# An antibody Fv against the exonuclease RecJ

A proline sits at the end of a loop in this site, just ahead of a helix that opens with valine, leucine and valine. The target is the bacterial single-stranded-DNA-specific exonuclease RecJ, possibly just one domain of it, and the binder is an antibody Fv. All structures and binding effects here are computed, not measured.

Target sequence: MTRVLTDRDTGDETLALYAPLDVLAWRYEQLEQAGYPVLVALELAENPGVDLHRACEMLGNGASVEDAVRILV

Starting Fv: VH: QVQLVQSGAEVKKPGASVKVSCKASGYILTKDSIHWVRQAPGQRLEWMGWILIGYDLTRYSQKFQDRVTITRDTSTTTAYMELSSLRSEDTAVYYCALERDATGRLALDIWGQGTMVTVSS VL: DIVMTQSPDSLAVSLGERATINCKSSQSSFTPPLGKNVLAWYQQKPGQPPNLLIYWASTRYSGVPDRFSGSGSGTDFTLTISSLQAEDVAVYYCHQEYGSRATFGGGTKVEIK

This is the structural model for those sequences.
């Protein structure tokens, strides 16, 4: 579930983060290292329903990026 | 050095479909994406969607998702954009553009020459 | 969807003078997994496809002259042409990718005054 946050000082609106920035960055790094394209790795990293270990294992076991995304999302 | 070469101009009737091709010459990696962007005469650029070259995975603009289909043929390194149920407001230049995955720029580095599609009675 | 609003719609600037183009996004361009403001600027001359000028808000693409610079963060961004040349007459677009989406601004036409 995505929420919009507004920066109190600037009025800027942002999507709510599901985890601290360092956790999201780490999830992204693991997904990219596992072989996901940047666009897909970003999508998966920010999706709280995606199990990081499962996503990385799928590519390690030879699943295609397309098949992994179909199963995980 | 990569170049994107698009198919020639099309003239279509309302209600028809059009399929524009975008052939990459040069080195393309499986993680790279081809984006489709259109521009009606005198109007802004509109992003339509992308496809991963190697993985037949697509994402579409919400505006176009019901009428656009993006496909690819890996044997010829060609992407296709098909737009159905054409209307006069679909008259535009249709561009393909390459995003290099390895650079992480999240930007469109290389553009095709554009394909004019005219929809008229 | 993300809405990107450019201002002004058109701008006339004397040769050698500064041109300033603004882009405001309805959603922050900051991409938490990357730690970057993912915003790009493109130049489009009449009858030509767009050309990439700036990525990550402020990084010049290869071959882009030093007179082009990008700045800003979050939702507010600026493209500056420090000394306008005749060949800079074009429409300029900002562009944001975030997750599986992309959006362009409405464009700013730059002309010689």
């Amino acid at each position: 579930m995505t929420r919009v946050l507004t920066d109190r000082d600037t009025g800027d609106e942002t999507l709510a983060l599901y985890a601290p920035l360092d956790v999201l960055a780490w999830r992204y790094e693991q997904l990219e290292q596992a072989g996901y394209p940047v666009l897909v790795a970003l999508e998966l990293a920010e999706n709280p329903g995606v199990d990081l270990h499962r996503a990385c294992e799928m590519l390690g076991n030879g699943a295609s990026v397309e098949d992994a995304v179909r199963i995980l999302v | 050095q990569v170049q994107l070469v698009q198919s020639g101009a099309e003239v279509k009737k309302p209600g028809a479909s059009v399929k524009v091709s975008c052939k990459a010459s040069g080195y393309i990696l499986t993680k790279d994406s081809i984006h489709w962007v259109r521009q009606a005469p005198g109007q802004r650029l509109e992003w339509m969607g992308w496809i991963l070259i190697g993985y037949d995975l697509t994402r579409y603009s919400q505006k176009f998702q019901d009428r656009v289909t993006i496909t690819r043929d890996t044997s010829t390194t060609t992407a296709y954009m098909e737009l159905s149920s054409l209307r006069s407001e679909d008259t535009a230049v249709y561009y393909c553009a390459l995003e290099r995955d390895a650079t992480g720029r999240l930007a469109l580095d290389i553009w095709g020459q554009g394909t004019m599609v005219t929809v008229s009675s | 969807d993300i809405v990107m609003t450019q201002s002004p719609d058109s701008l006339a600037v004397s040769l050698g003078e500064r041109a300033t183009i603004n882009c405001k996004s309805s959603q922050s361009s900051f991409t938490p997994p990357l730690g970057k403001n993912v915003l790009a600027w493109y130049q489009q001359k009449p009858g030509q496809p767009p050309n990439l000028l700036i990525y990550w808000a402020s990084t010049r693409y290869s071959g882009v002259p030093d007179r082009f610079s990008g700045s800003g963060s979050g939702t507010d961004f600026t493209l500056t042409i420090s000394s306008l040349q005749a060949e800079d007459v074009a429409v300029y677009y900002c562009h944001q990718e975030y997750g599986s989406r992309a959006t362009f601004g409405g464009g700013t036409k730059v002309e010689i005054k």

H: and L: mark the binder's heavy and light chains, each numbered sequentially, and target residues have no prefix. Initially, the heavy chain gathers around that proline, Pro37, and its neighbours Val38 and Leu39, while CDR-L1 lies against Leu21, Tyr28 and Leu42. Each mutant is compared with the baseline, the best design so far.

## H:Leu106Trp and L:Pro33Glu

This pair is predicted to impair binding severely. In the baseline, H:Leu106 of CDR-H3 rests on Leu39 and Leu42, and L:Pro33 of CDR-L1 on Tyr28, Leu42 and Glu46. The mutant cannot be placed reliably. Either the indole's bulk or a new carboxylate near Glu46 could be responsible.

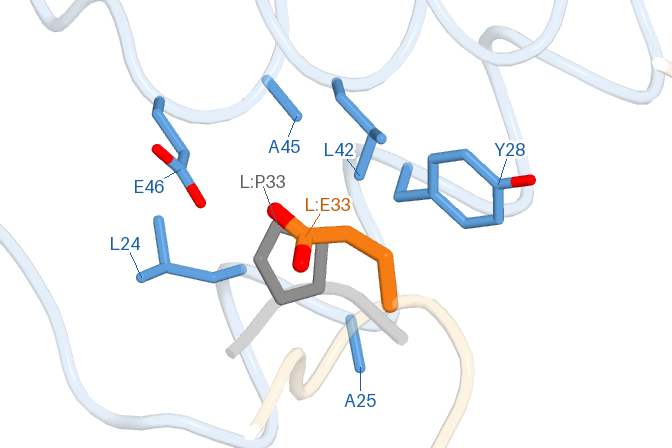
L:Pro33Glu laid onto the baseline pose near Tyr28, Leu42 and Glu46, with the old side chain gray, the new one orange and target residues blue. Only one of the repeated predictions is pictured each time, with dashes for its possible hydrogen bonds; the text goes by what most predictions agree on, which may be fewer bonds.

## H:Asp101Thr

With H:Asp101Thr alone, the Fv is far less likely to bind, by the model. This CDR-H3 aspartate packs against Pro37 and Val38 and hydrogen-bonds to the Val38 backbone where the helix begins. Threonine yields no dependable pose, suggesting that its branched, neutral side chain cannot fill that role.

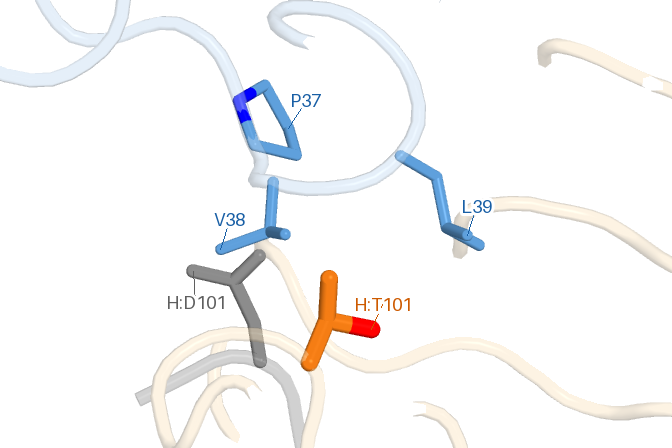
H:Asp101Thr laid onto the baseline pose beside Pro37, Val38 and Leu39.

## H:Asp56Leu and H:Asp101Glu

Together these are predicted to be strongly deleterious, and the pose becomes uncertain. H:Asp56 in CDR-H2 only grazes Glu66, so suspicion falls on position 101. Glutamate keeps the charge but may be too long for the Val38 hydrogen bond, although the pairing leaves that unproven.

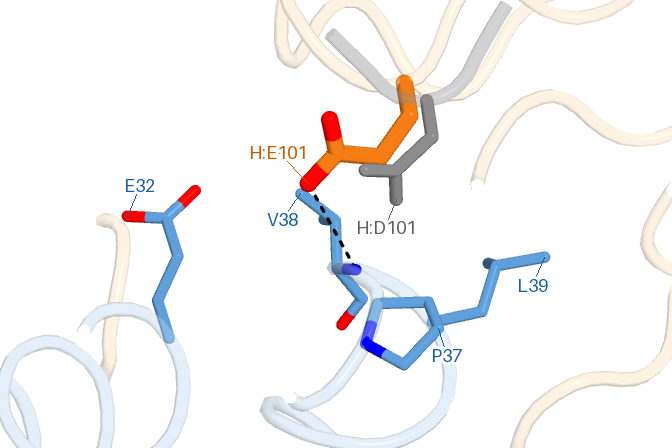
H:Asp101Glu with Glu32, Pro37, Val38 and Leu39.

## H:Glu99Met

H:Glu99Met is predicted to improve binding and becomes the baseline. The CDR-H3 glutamate hardly reaches Leu39, whereas methionine packs against it, and H:Leu106 trades Leu42 for Val38. An uncharged side chain plausibly suits this hydrophobic spot better than a carboxylate, which is costly to strip of water.

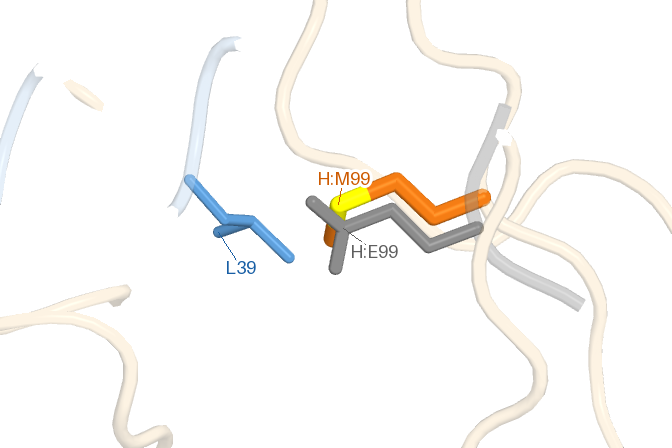
H:Glu99Met beside Leu39.

## H:Arg59Pro

The model makes H:Arg59Pro much less likely to bind. The CDR-H2 arginine forms a salt bridge with Glu43, while proline has no lasting target contact. The hydrogen bond from L:Ser100 to Glu43 also goes, as does the packing of H:Leu57 on Val69. Proline may disturb the local backbone as well as removing the charge.

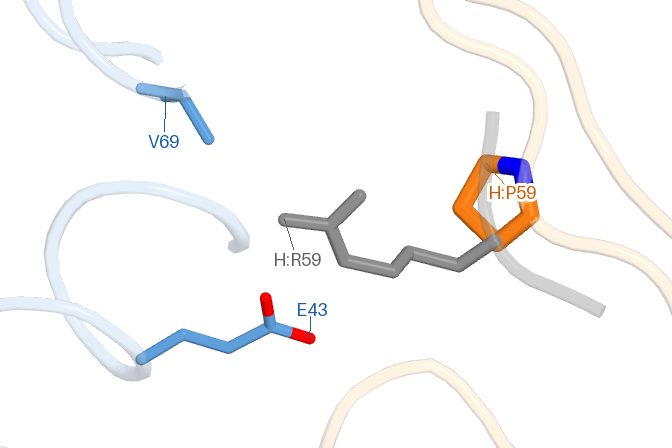
H:Arg59Pro with Glu43 and Val69.

## H:Met99Gln

H:Met99Gln is predicted to be neutral, so methionine stays. Glutamine only brushes Leu39, much as glutamate did, while H:Leu106 regains Leu42 and H:Asp56 makes a backbone hydrogen bond to Glu66. The earlier gain therefore probably owes more to losing the charge than to methionine's packing.

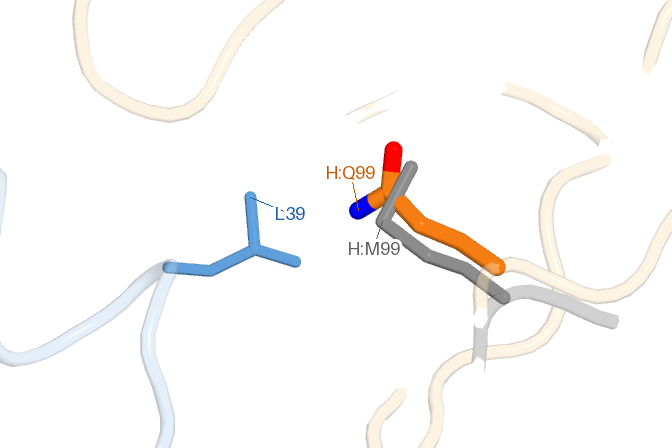
H:Met99Gln beside Leu39.

## H:Leu57Thr and H:Leu106His

Predicted binding is badly impaired by this combination, which has no trustworthy pose. H:Leu57 in CDR-H2 normally covers Val69, and H:Leu106 covers Val38 and Leu39. Both replacements bring polar groups to nonpolar surfaces, and their effects cannot be separated.

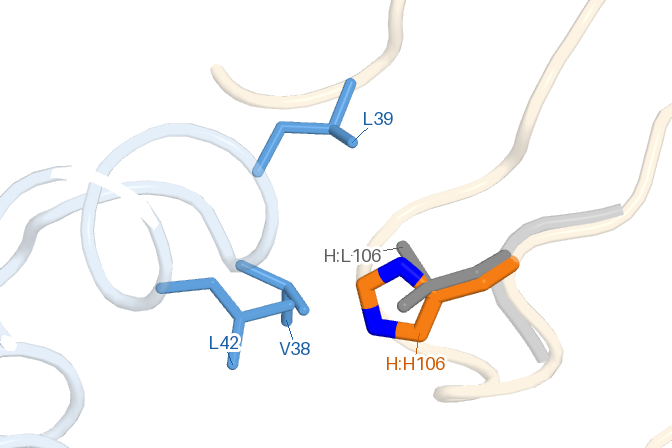
H:Leu106His laid onto the baseline pose near Val38, Leu39 and Leu42.

## H:His35Gly and L:Gln27Ile

This mutant is less likely to bind, by the model. H:His35 in CDR-H1 has a marginal contact with Leu39 that glycine loses. In CDR-L1, L:Gln27 skims Val4, whereas isoleucine packs on Thr6 and Glu13. Those new contacts bring no net benefit, perhaps because glycine leaves a cavity under the heavy-chain loops.

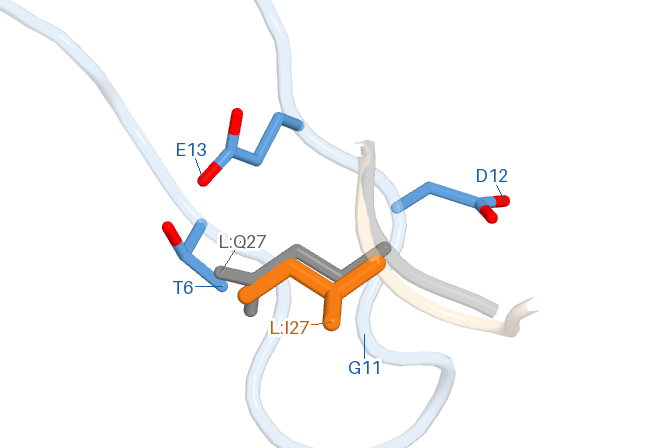
L:Gln27Ile near Thr6 and Glu13, with the old binder laid onto the new pose.

## H:Asp101Trp and L:Tyr98Trp

The double tryptophan mutant is predicted to be highly deleterious and has no reliable pose. L:Tyr98 in CDR-L3 scarcely meets Arg3, so the likelier cause is exchanging H:Asp101, with its Val38 hydrogen bond, for a large ring.

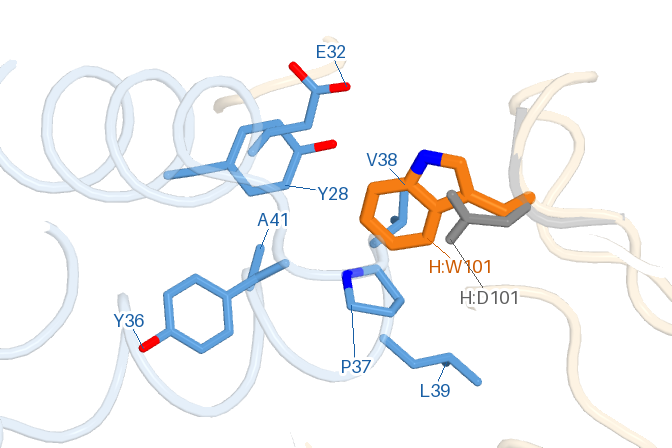
H:Asp101Trp laid onto the baseline pose among Tyr36, Pro37, Val38 and Leu39.

## H:Leu52Pro

H:Leu52Pro leaves predicted binding essentially unchanged and is not kept. The CDR-H2 leucine packs on Pro37, and proline gives that up. Meanwhile, H:Lys31 leaves Gly35 and forms a salt bridge with Glu32, though H:Asp101 also nears that acid. The leucine contact seems dispensable here, or else compensated.

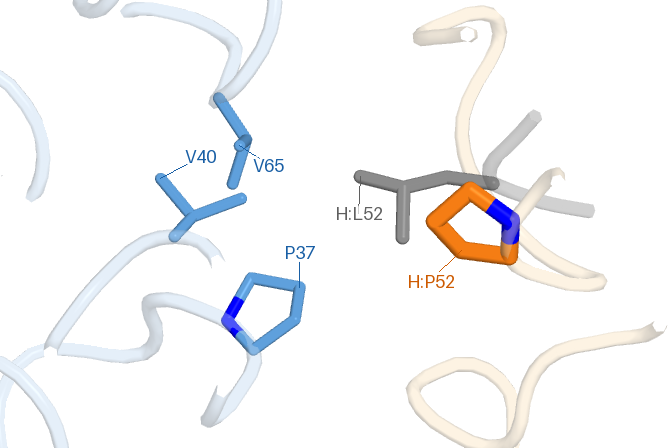
H:Leu52Pro with Pro37, Val40 and Val65.

## H:Asp101Val

H:Asp101Val is predicted to impair binding sharply. Valine still packs on Val38 but loses Pro37, and its side chain cannot make the hydrogen bond. H:Leu106 also comes off Leu39. Despite the hydrophobic neighbours, this position apparently needs a well-placed polar group.

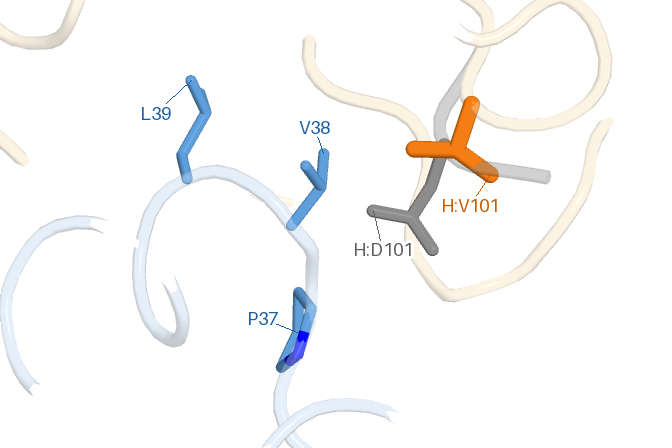
H:Asp101Val against Pro37, Val38 and Leu39.

## L:Pro32Leu

By the model, L:Pro32Leu is more likely to bind, and it is carried forward. In the current baseline this CDR-L1 proline touches Arg3. Leucine lies against Tyr28 instead, and the pose shifts, with L:Thr31 losing Leu42 and L:Pro33 losing Leu24 and Glu46. Packing on the aromatic ring may help, as may a less constrained loop.

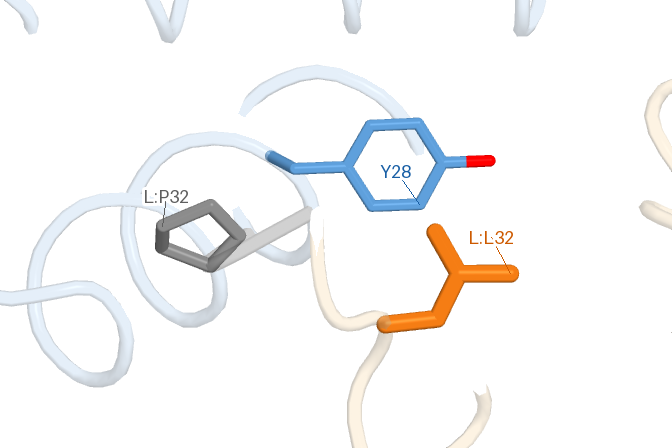
L:Pro32Leu beside Tyr28, with the old binder laid onto the new pose.

## L:Glu97Gln

L:Glu97Gln is predicted to be deleterious. The CDR-L3 glutamate sits at the fringe of Leu39 and Leu42, while glutamine packs on Leu39. The pose moves, bringing L:Thr31 and L:Leu34 onto Leu42 but breaking a hydrogen bond from H:Lys31 to the Gly35 backbone. These contacts do not clearly explain the decline.

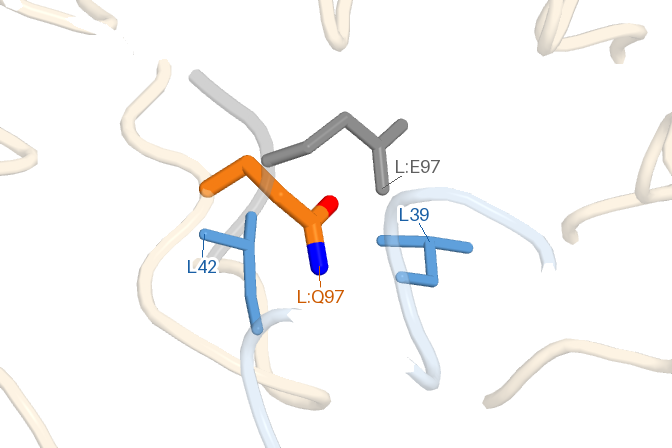
L:Glu97Gln with Leu39 and Leu42.

## H:Asp101Ser

H:Asp101Ser makes binding less likely in the model. Serine preserves the hydrogen bond to the Val38 backbone but loses the packing on Pro37 and Val38. The penalty is milder than with threonine or valine, albeit against a newer baseline. That suggests the bond matters, and that aspartate's shape or charge adds something further.

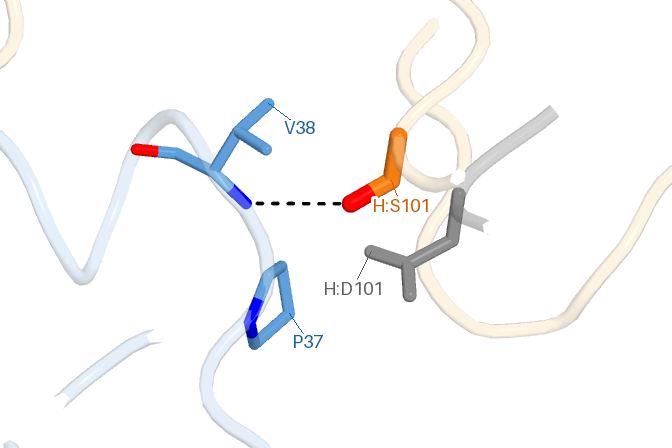
H:Asp101Ser beside Pro37 and Val38.

## H:Tyr55Asp and L:Ala102Ser

This pair is predicted to be beneficial and becomes the baseline. H:Tyr55 in CDR-H2 packs on Pro37 and Val65. Aspartate instead packs on Val65 and Glu66 and hydrogen-bonds to the backbone of both, despite the nearby charge of Glu66. As the pose shifts, H:Leu52 gains Val65 and H:Leu57 gains Val40, while H:Lys31 loses its Gly35 hydrogen bond.

Val65 and Glu66 begin a helix, where free backbone NH groups typically welcome a carboxylate. Position 102 in CDR-L3 has no persistent target contact either way, so the aspartate is the likelier contributor, though it is never tested alone.

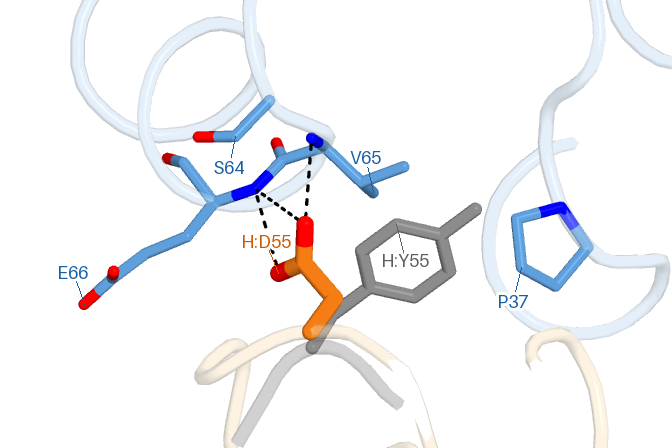
H:Tyr55Asp with Pro37, Ser64, Val65 and Glu66.

## H:Leu57Pro and L:Tyr98Arg

A large impairment of binding is predicted for this mutant. H:Leu57 now spans Val40, Glu66 and Val69, whereas proline reaches only Val65 and Glu66. The pose shifts and H:Leu52 loses Val65. L:Tyr98 has no stable contact, and arginine merely grazes Glu46. Lost hydrophobic cover or a distorted CDR-H2 could explain the result, but the arginine cannot be excluded.

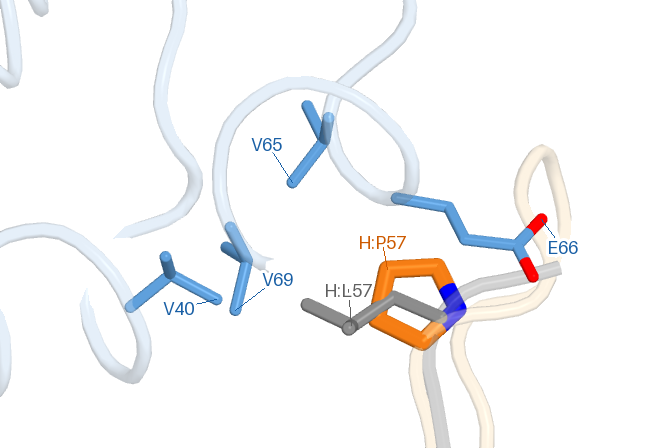
H:Leu57Pro among Val40, Val65, Glu66 and Val69.

## The final design

The best design carries H:Tyr55Asp, H:Glu99Met, L:Pro32Leu and L:Ala102Ser. By the model, it is far more likely to bind than the starting Fv, and its interface is confidently predicted.

Final Fv: VH: QVQLVQSGAEVKKPGASVKVSCKASGYILTKDSIHWVRQAPGQRLEWMGWILIGDDLTRYSQKFQDRVTITRDTSTTTAYMELSSLRSEDTAVYYCALMRDATGRLALDIWGQGTMVTVSS VL: DIVMTQSPDSLAVSLGERATINCKSSQSSFTLPLGKNVLAWYQQKPGQPPNLLIYWASTRYSGVPDRFSGSGSGTDFTLTISSLQAEDVAVYYCHQEYGSRSTFGGGTKVEIK

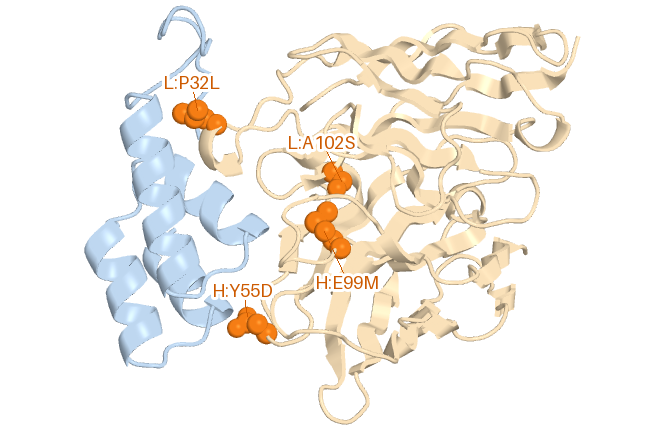
The whole final complex, with the target pale blue, the binder pale orange and side chains that differ from the start as orange spheres.

## What this target wants

The predictions favor aspartates at the starts of two helices. H:Asp101, at the Val38 backbone, is the best supported, since every mutant replacing it fares worse. H:Asp55 appears to play a similar part at Val65 and Glu66.

Around these, the predictions favor largely nonpolar cover. H:Trp50 and H:Leu106 lie on Leu39, with an uncharged methionine or glutamine at H:99. H:Leu57 covers Val40 and Val69, although the evidence for both leucines comes from double mutants. In CDR-L1, L:Leu32 ends up on Leu21, while L:Pro33 and L:Leu34 cover Tyr28 and Leu42. Glu43 is met by H:Arg59 and L:Ser100.

The changes to avoid, by the model, are any tested replacement of H:Asp101, proline at H:59, glutamate at H:99 and probably polar or proline substitutes for H:Leu57. Removing charge is no general recipe, since L:97 fares better as glutamate than as glutamine, even though glutamine packs more closely.